An aspartate juts from a short acidic loop on this target, an OmpR/PhoB-type domain-containing protein from Enterobacterales. The starting nanobody meets it with CDR2, while CDR3 lies across neighbouring strands. All structures and binding effects here come from computer prediction, with nothing measured at the bench.

Target: MENGLFGFIIDDDIQFDIANKRLTRISAVFPERSMIVGAVALNDVMVRFLKCLLTRVSKGEHTVSKETFLKEVWEDHNLVASSQQLWKTIRELKFKLTSIGLNQDFIINVGKVGYSLKIHTVTPLFYRLIS

Starting nanobody: QVQLVESGGGLVQAGGSLRLSCAASGFTGIILKMGWYRQAPGKEREFVAAIGVNSGRTYYADSVKGRFTISRDNAKNTVYLQMNSLKPEDTAVYYCAVLNLGLEDLTEFKYYWGQGTQVTVSS

Predicted complex (target, then binder):
Amino acid sequence: MENGLFGFIIDDDIQFDIANKRLTRISAVFPERSMIVGAVALNDVMVRFLKCLLTRVSKGEHTVSKETFLKEVWEDHNLVASSQQLWKTIRELKFKLTSIGLNQDFIINVGKVGYSLKIHTVTPLFYRLIS
Amino acid sequence: QVQLVESGGGLVQAGGSLRLSCAASGFTGIILKMGWYRQAPGKEREFVAAIGVNSGRTYYADSVKGRFTISRDNAKNTVYLQMNSLKPEDTAVYYCAVLNLGLEDLTEFKYYWGQGTQVTVSS
């Protein structure tokens, strides 16, 4: 029953919208002025990276291996993968996350093992199923 | 249908305490945050406190930090505001607020508001 994965909510205040390639931060403080306090557009590689990471974290994995990212983000899409491309993608994604108010430590490098999220609640969102 | 039912307001002397509650029902989407805002006569509505439903993270206005505590009963979709060390400046109508994400359009966030409950702090 994973038809129609829309994306994820992180910590009740950040929405990752896969189809629209967007992260949106929702304010708890100023609903009357603006509910959205920031939004960033993502490129296709960033979307695939976050989808890979958040899907596995939402299922209880704490660290996602570098090899998993190289396979799911590049190789499964008929692209050549490298550690340099992965590092560049994460670096660029971190800059975009900072622009919507997340710490640069949102994504943590776990030595030679892989990457993880720092203390976050991840809730998958699905399009409504027609029964 | 969506309902937010506040209770617990009243008249209290400065230094006293009150506990507000808000029961949410009738939501079909995903409730993301629940919280409290207040509005004194002639003033703008201002943020007081909020709690994230899934994360449990709490947020407070600077003016109430250390005096007010927000909490939630996960089983009942009920949010509480424990207000201690009340001051005359806390006098206002307190509104429950719920941030909801609808099932029909997952890009549409909506706030729902209660009718408000009066809190009056006498000096």

Numbering runs sequentially along each chain, without an antibody scheme, making that aspartate the target's Asp12. Mutations are always in the binder, and the residues they touch belong to the target. Each mutant is built on the best design so far, called the reference, and compared with it.

## Mutant 1: I30L, L101R

Ile30 in CDR1 grazes the target's Leu125, and Leu101 in CDR3 rests on Ile9 and Leu125. Given these mutations, the model expects weaker binding. Leu30 remains peripheral, while Arg101 hydrogen-bonds to Gln15 but leaves Ile9. A charge may sit poorly on this greasy patch, and the binder's Arg45 also loses its salt bridge to Glu32.

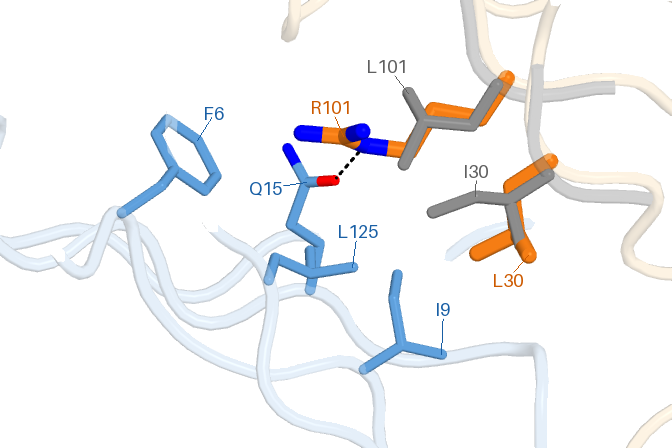
L101R and I30L near target Ile9, Gln15 and Leu125, with old side chains gray, new ones orange and target residues blue. Only one of the repeated predictions is pictured each time, with dashes for its possible hydrogen bonds; a bond that most other predictions lack is treated as absent in the text.

## Mutant 2: L101M, F109I

Both mutations fall in CDR3, where Leu101 touches Ile9 and Leu125, and Phe109 covers Gln15 and Ile26. Carrying them, the nanobody is probably a much weaker binder. Met101 trades Leu125 for Gln15, and Ile109 trades Gln15 for Met35. Both remain hydrophobic, so shape, perhaps the missing ring, is the likelier problem.

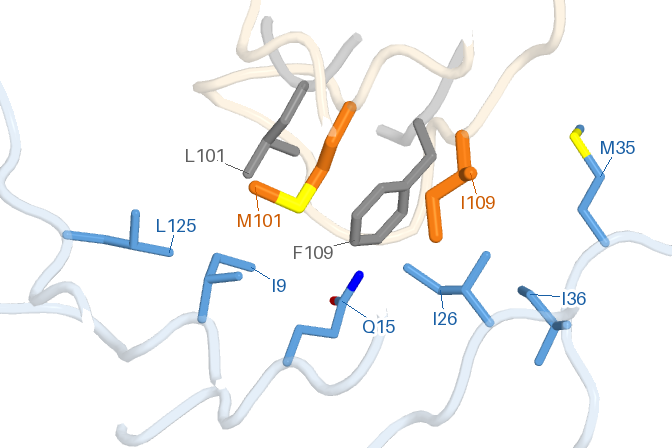
F109I and L101M beside target Ile9, Gln15, Ile26 and Met35.

## Mutant 3: L32Y, K33V

In CDR1, Leu32 leans on Ile9, and Lys33 on Asp12 and Ala28. This pair seems to hurt predicted binding badly. Tyr32 gains hydrogen bonds along the stretch from Asp12 to Gln15, while Val33 reaches only Ala28. The nanobody shifts, and its Val53 and Asn54 lose their hydrogen bonds to Asp12, which may outweigh the gains.

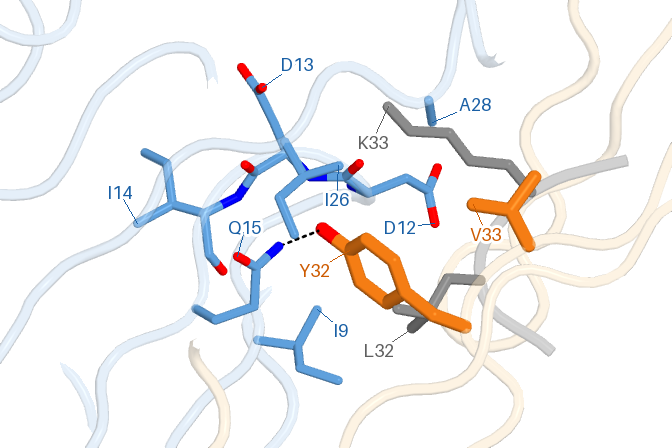
L32Y and K33V with target Ile9, Asp12, Gln15 and Ala28.

## Mutant 4: K33R, G52F, N54S, L101R

Three of these sites surround the target's Asp12: Lys33 presses against it, Gly52 brushes it and Asn54 hydrogen-bonds to it. Leu101 sits on Ile9 and Leu125. The combination is a large predicted loss, and the model cannot place the nanobody reliably. A ring replacing glycine could crowd the loop, but four simultaneous mutations obscure the cause.

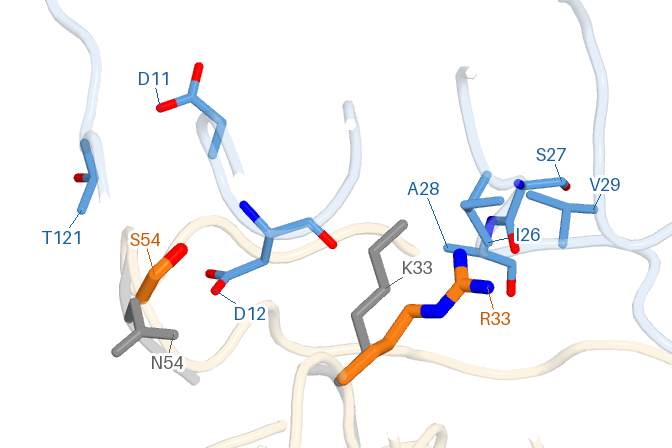
K33R and N54S, laid onto the reference pose, near target Asp11, Asp12 and Ala28.

## Mutant 5: I30A, S55N, L101F, Y111F

Ile30 and Leu101 share the target's Leu125, and Ser55 in CDR2 hydrogen-bonds to Asp12. Tyr111 in CDR3 touches Pro31 and Met35 and bonds to the Ser27 backbone. Given all four mutations, the model expects greatly diminished binding. No trustworthy pose emerges, so the loss of two hydroxyls is only a possible explanation.

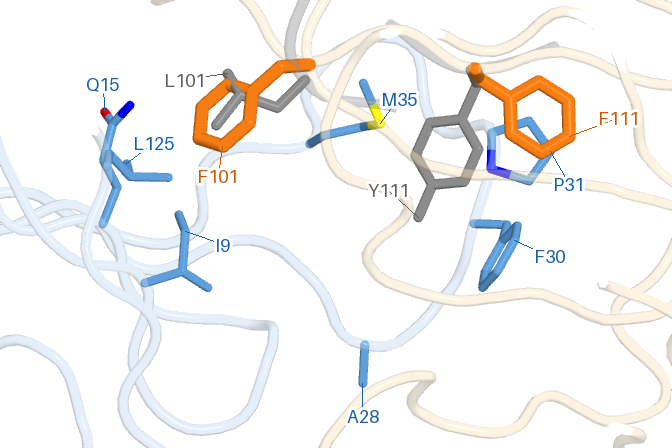
Y111F and L101F with target Ile9, Pro31, Met35 and Leu125.

## Mutant 6: S55T, F109E

Ser55 nestles against Asp11 and Asp12, while Phe109 lies over Gln15 and Ile26. With both replaced, the nanobody probably binds far more weakly. Its placement is again uncertain. Glutamate plausibly makes a poor cover for Ile26, and threonine's extra methyl may crowd the acidic loop.

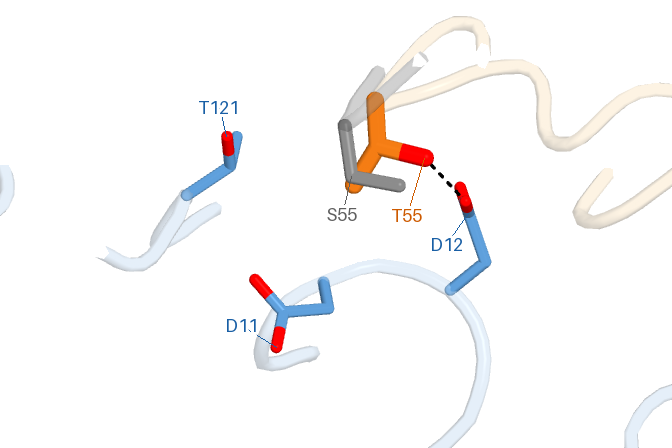
S55T beside target Asp11, Asp12 and Thr121.

## Mutant 7: K33R, N54L

Lys33 touches Asp12 and Ala28, and Asn54 holds Asp12 through both side chain and backbone. These mutations appear very damaging to modelled binding. Arg33 leaves Asp12 for the backbone of Ser27 and Ala28. Leu54 finds Ile9 and keeps its backbone bond, but the binder's Val53 loses its own bond to Asp12. A looser overall hold on the aspartate may be responsible.

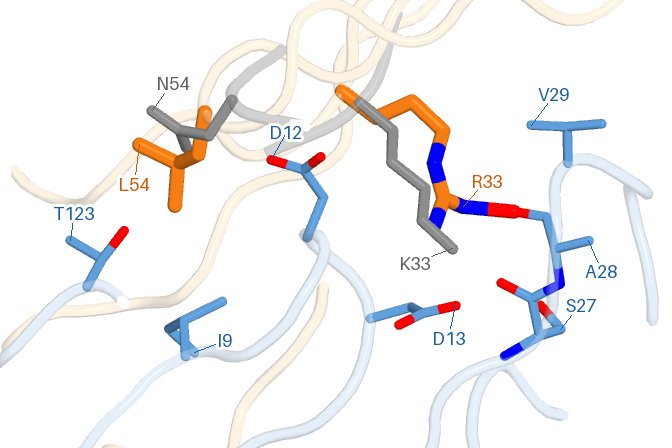
K33R and N54L among target Ile9, Asp12, Ser27 and Ala28.

## Mutant 8: S55N, Y59F

In CDR2, Ser55 bonds twice to Asp12, and Tyr59 rests on Ala28. The pair is a heavy loss for predicted binding. Phe59 keeps its contact. Asn55 picks up Thr121 and the Asp11 backbone but gives up the side-chain bond to Asp12, suggesting that serine's small hydroxyl is hard to replace.

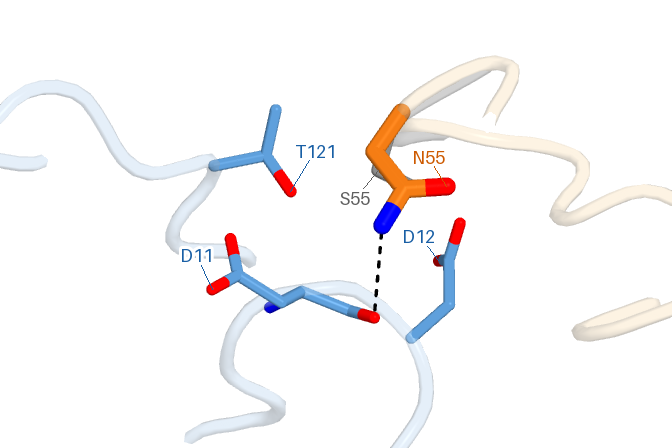
S55N against target Asp11, Asp12 and Thr121.

## Mutant 9: K33F, L103R

Lys33 spans Asp12 and Ala28, while Leu103 in CDR3 hardly reaches Arg128. Given these mutations, the model expects improved binding, and the mutant becomes the reference. Phe33 keeps both contacts and adds Asp13. Arg103 lies along Arg128 and bonds to the Phe126 backbone. The lysine made no salt bridge, so a ring may simply fill its space better, though either mutation could drive the gain.

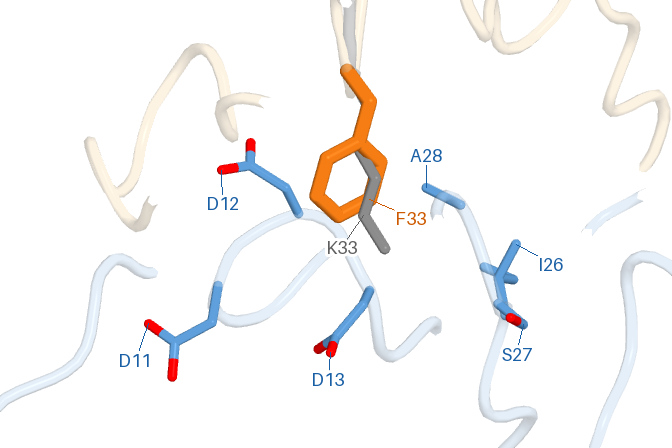
K33F with target Asp12, Asp13 and Ala28.

## Mutant 10: F33S, R57M

Phe33 covers Asp12, Asp13 and Ala28, and Arg57 in CDR2 forms a salt bridge with Asp11. Carrying both mutations, the design is probably a far weaker binder. The model settles on no dependable pose. Removing the ring could leave a hollow, and the charge pair disappears at the same time.

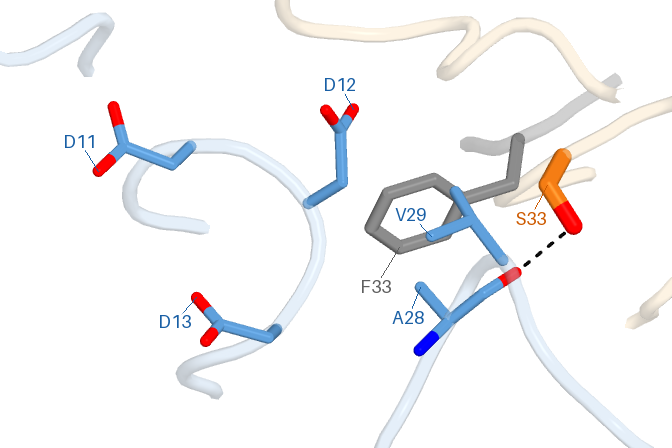
F33S near target Asp12, Asp13 and Ala28.

## Mutant 11: N54R, R57I, F109Y, Y111T

Asn54 and Arg57 engage Asp12 and Asp11, respectively. Phe109 covers Gln15 and Ile26, while Tyr111 touches Pro31, Met35 and the Ala28 backbone. The set seems to help predicted binding, and all four mutations carry forward.

Arg54 stretches over Ile9 and Thr123, retaining the backbone bond to Asp12. Ile57 meets His120, and Thr111 meets Phe30. Tyr109 hydrogen-bonds to Gln15 and adds Thr24, Met35 and Ile36. Broader packing may be the shared benefit, and the Asp11 salt bridge looks dispensable in this setting.

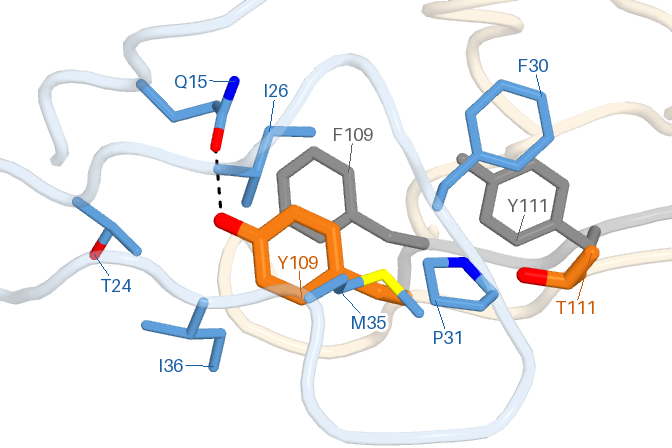
F109Y and Y111T with target Gln15, Ile26, Phe30 and Met35.

## Mutant 12: F33W, R54K, L99E, Y109K

Phe33 now also reaches Ile26 and Phe30, and Arg54 lies on Ile9 and Thr123. In CDR3, Leu99 touches Phe30 and Met35, while Tyr109 covers the patch around Ile26. The combination is a large computed loss. Trp33 leaves Asp13, Ile26 and Ala28, and Lys54 leaves Ile9 and Thr123. Glu99 touches only Val29, and Lys109 only Ile26. The two new CDR3 charges probably suit this hydrophobic surface poorly.

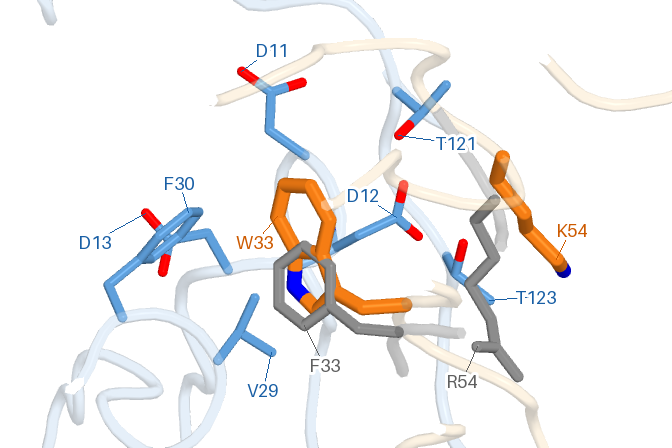
F33W and R54K around target Asp12, Phe30 and Thr123.

## Mutant 13: F33Y, G52S

Phe33 lies between the target's Asp12 and Ala28 loops, and Gly52 just skims Asp12. Given an added hydroxyl at each, the model expects much weaker binding. Tyr33 retains only Ala28. Ser52 bonds to Asp12 and the binder's Arg54 gains a salt bridge there, but Ser55 loses its side-chain bond. New polar contacts apparently cannot repay the disturbed fit.

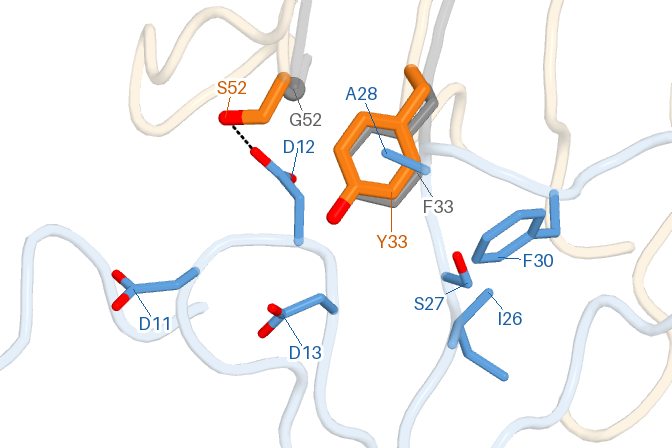
F33Y and G52S near target Asp12, Ile26 and Ala28.

## Mutant 14: I57V, Y109T

Ile57 rests on His120, and Tyr109 spreads from Gln15 to Ile36. With these mutations, the nanobody is probably a weaker binder. Val57 only grazes His120, and Thr109 holds no lasting contact. Both side chains seem too short for their sites.

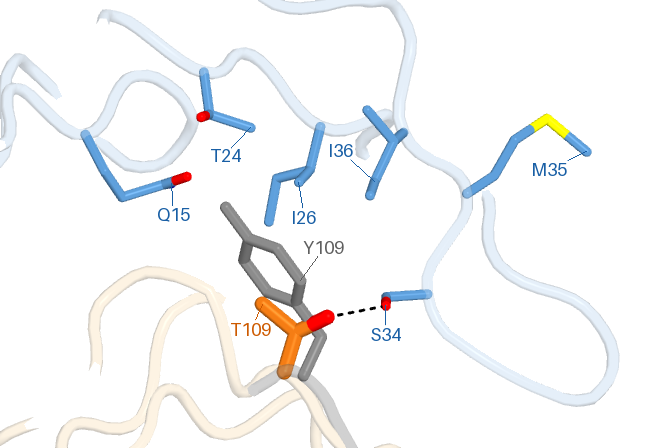
Y109T by target Gln15, Ile26, Met35 and Ile36.

## Mutant 15: R54L, L99I

Arg54 lies across Ile9 and Thr123, and Leu99 touches Phe30 and Met35. The pair appears to help modelled binding and becomes the reference. Leu54 preserves arginine's contacts, including the backbone bond to Asp12, so charge seems unnecessary there. Ile99 keeps Met35 and exchanges Phe30 for Ala28 and Pro31, perhaps fitting that loop better. Leu54 also appeared in mutant 7, so its value may depend on neighbours such as Phe33.

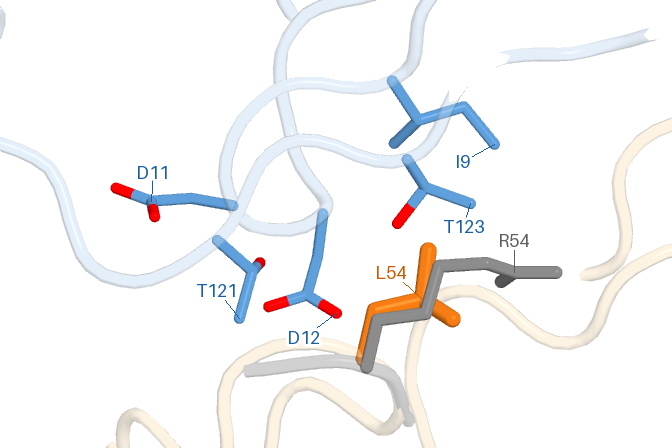
R54L with target Ile9, Asp12 and Thr123.

## Mutant 16: S55T, T111S

Ser55 bonds to Asp12 and the Asp11 backbone and touches Thr121. Thr111 now rests on Pro31 and bonds to its backbone. The pair is a large predicted loss, so the reference stands. Ser111 keeps the same contacts. Thr55 still holds Asp12 but loses Thr121 and the Asp11 bond, and the binder's Ile57 leaves Asp11 and His120. The added methyl may be nudging CDR2 out of place.

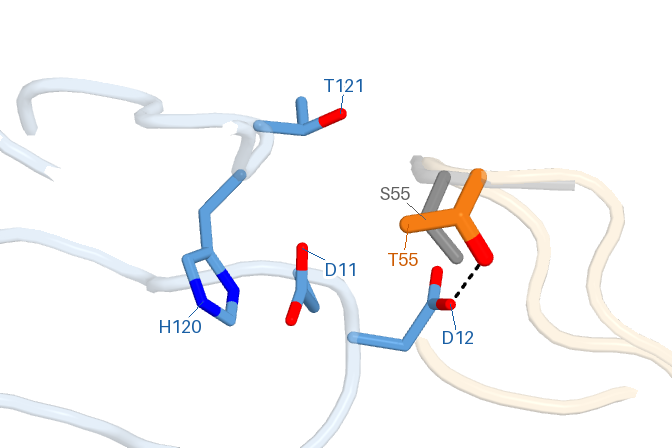
S55T among target Asp11, Asp12, His120 and Thr121.

## What the target wants

Mutant 15 is the best design, with a confidently modelled interface and far better predicted binding than the start. It carries K33F, N54L, R57I, L99I, L103R, F109Y and Y111T.

Final nanobody: QVQLVESGGGLVQAGGSLRLSCAASGFTGIILFMGWYRQAPGKEREFVAAIGVLSGITYYADSVKGRFTISRDNAKNTVYLQMNSLKPEDTAVYYCAVINLGREDLTEYKTYWGQGTQVTVSS

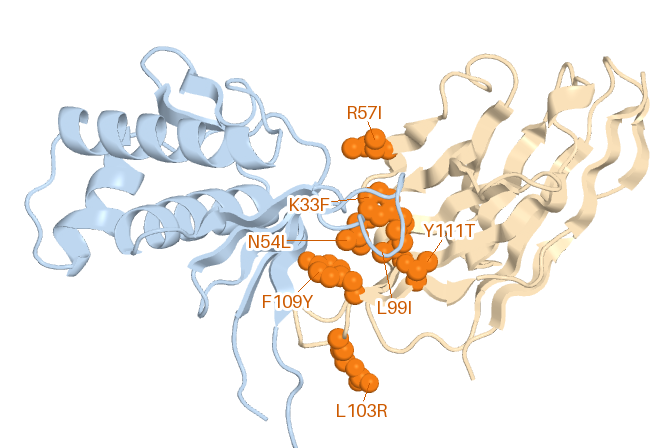
The final complex, with the target pale blue, the binder pale orange and side chains that differ from the start as orange spheres.

The predictions favor holding the target's Asp12 with the backbone of binder positions 53 to 55 and the hydroxyl of Ser55, with glycine left at 52. Around that anchor, they prefer hydrophobic packing. Phe33 fits between Asp12 and Ala28, Leu54 and Leu101 cover Ile9, Ile57 reaches His120, and Ile99 meets Pro31 and Met35. Position 109 appears to want an aromatic ring over Ile26, with tyrosine adding a bond to Gln15.

They disfavor enlarging Ser55, replacing Phe33 even with another aromatic, shrinking 109, or putting charges at 99, 101 or 109. Every mutant combines mutations, so these preferences remain inferences, but extra hydrogen bonds repeatedly fail to improve predicted binding when the fit around Asp12 is disturbed.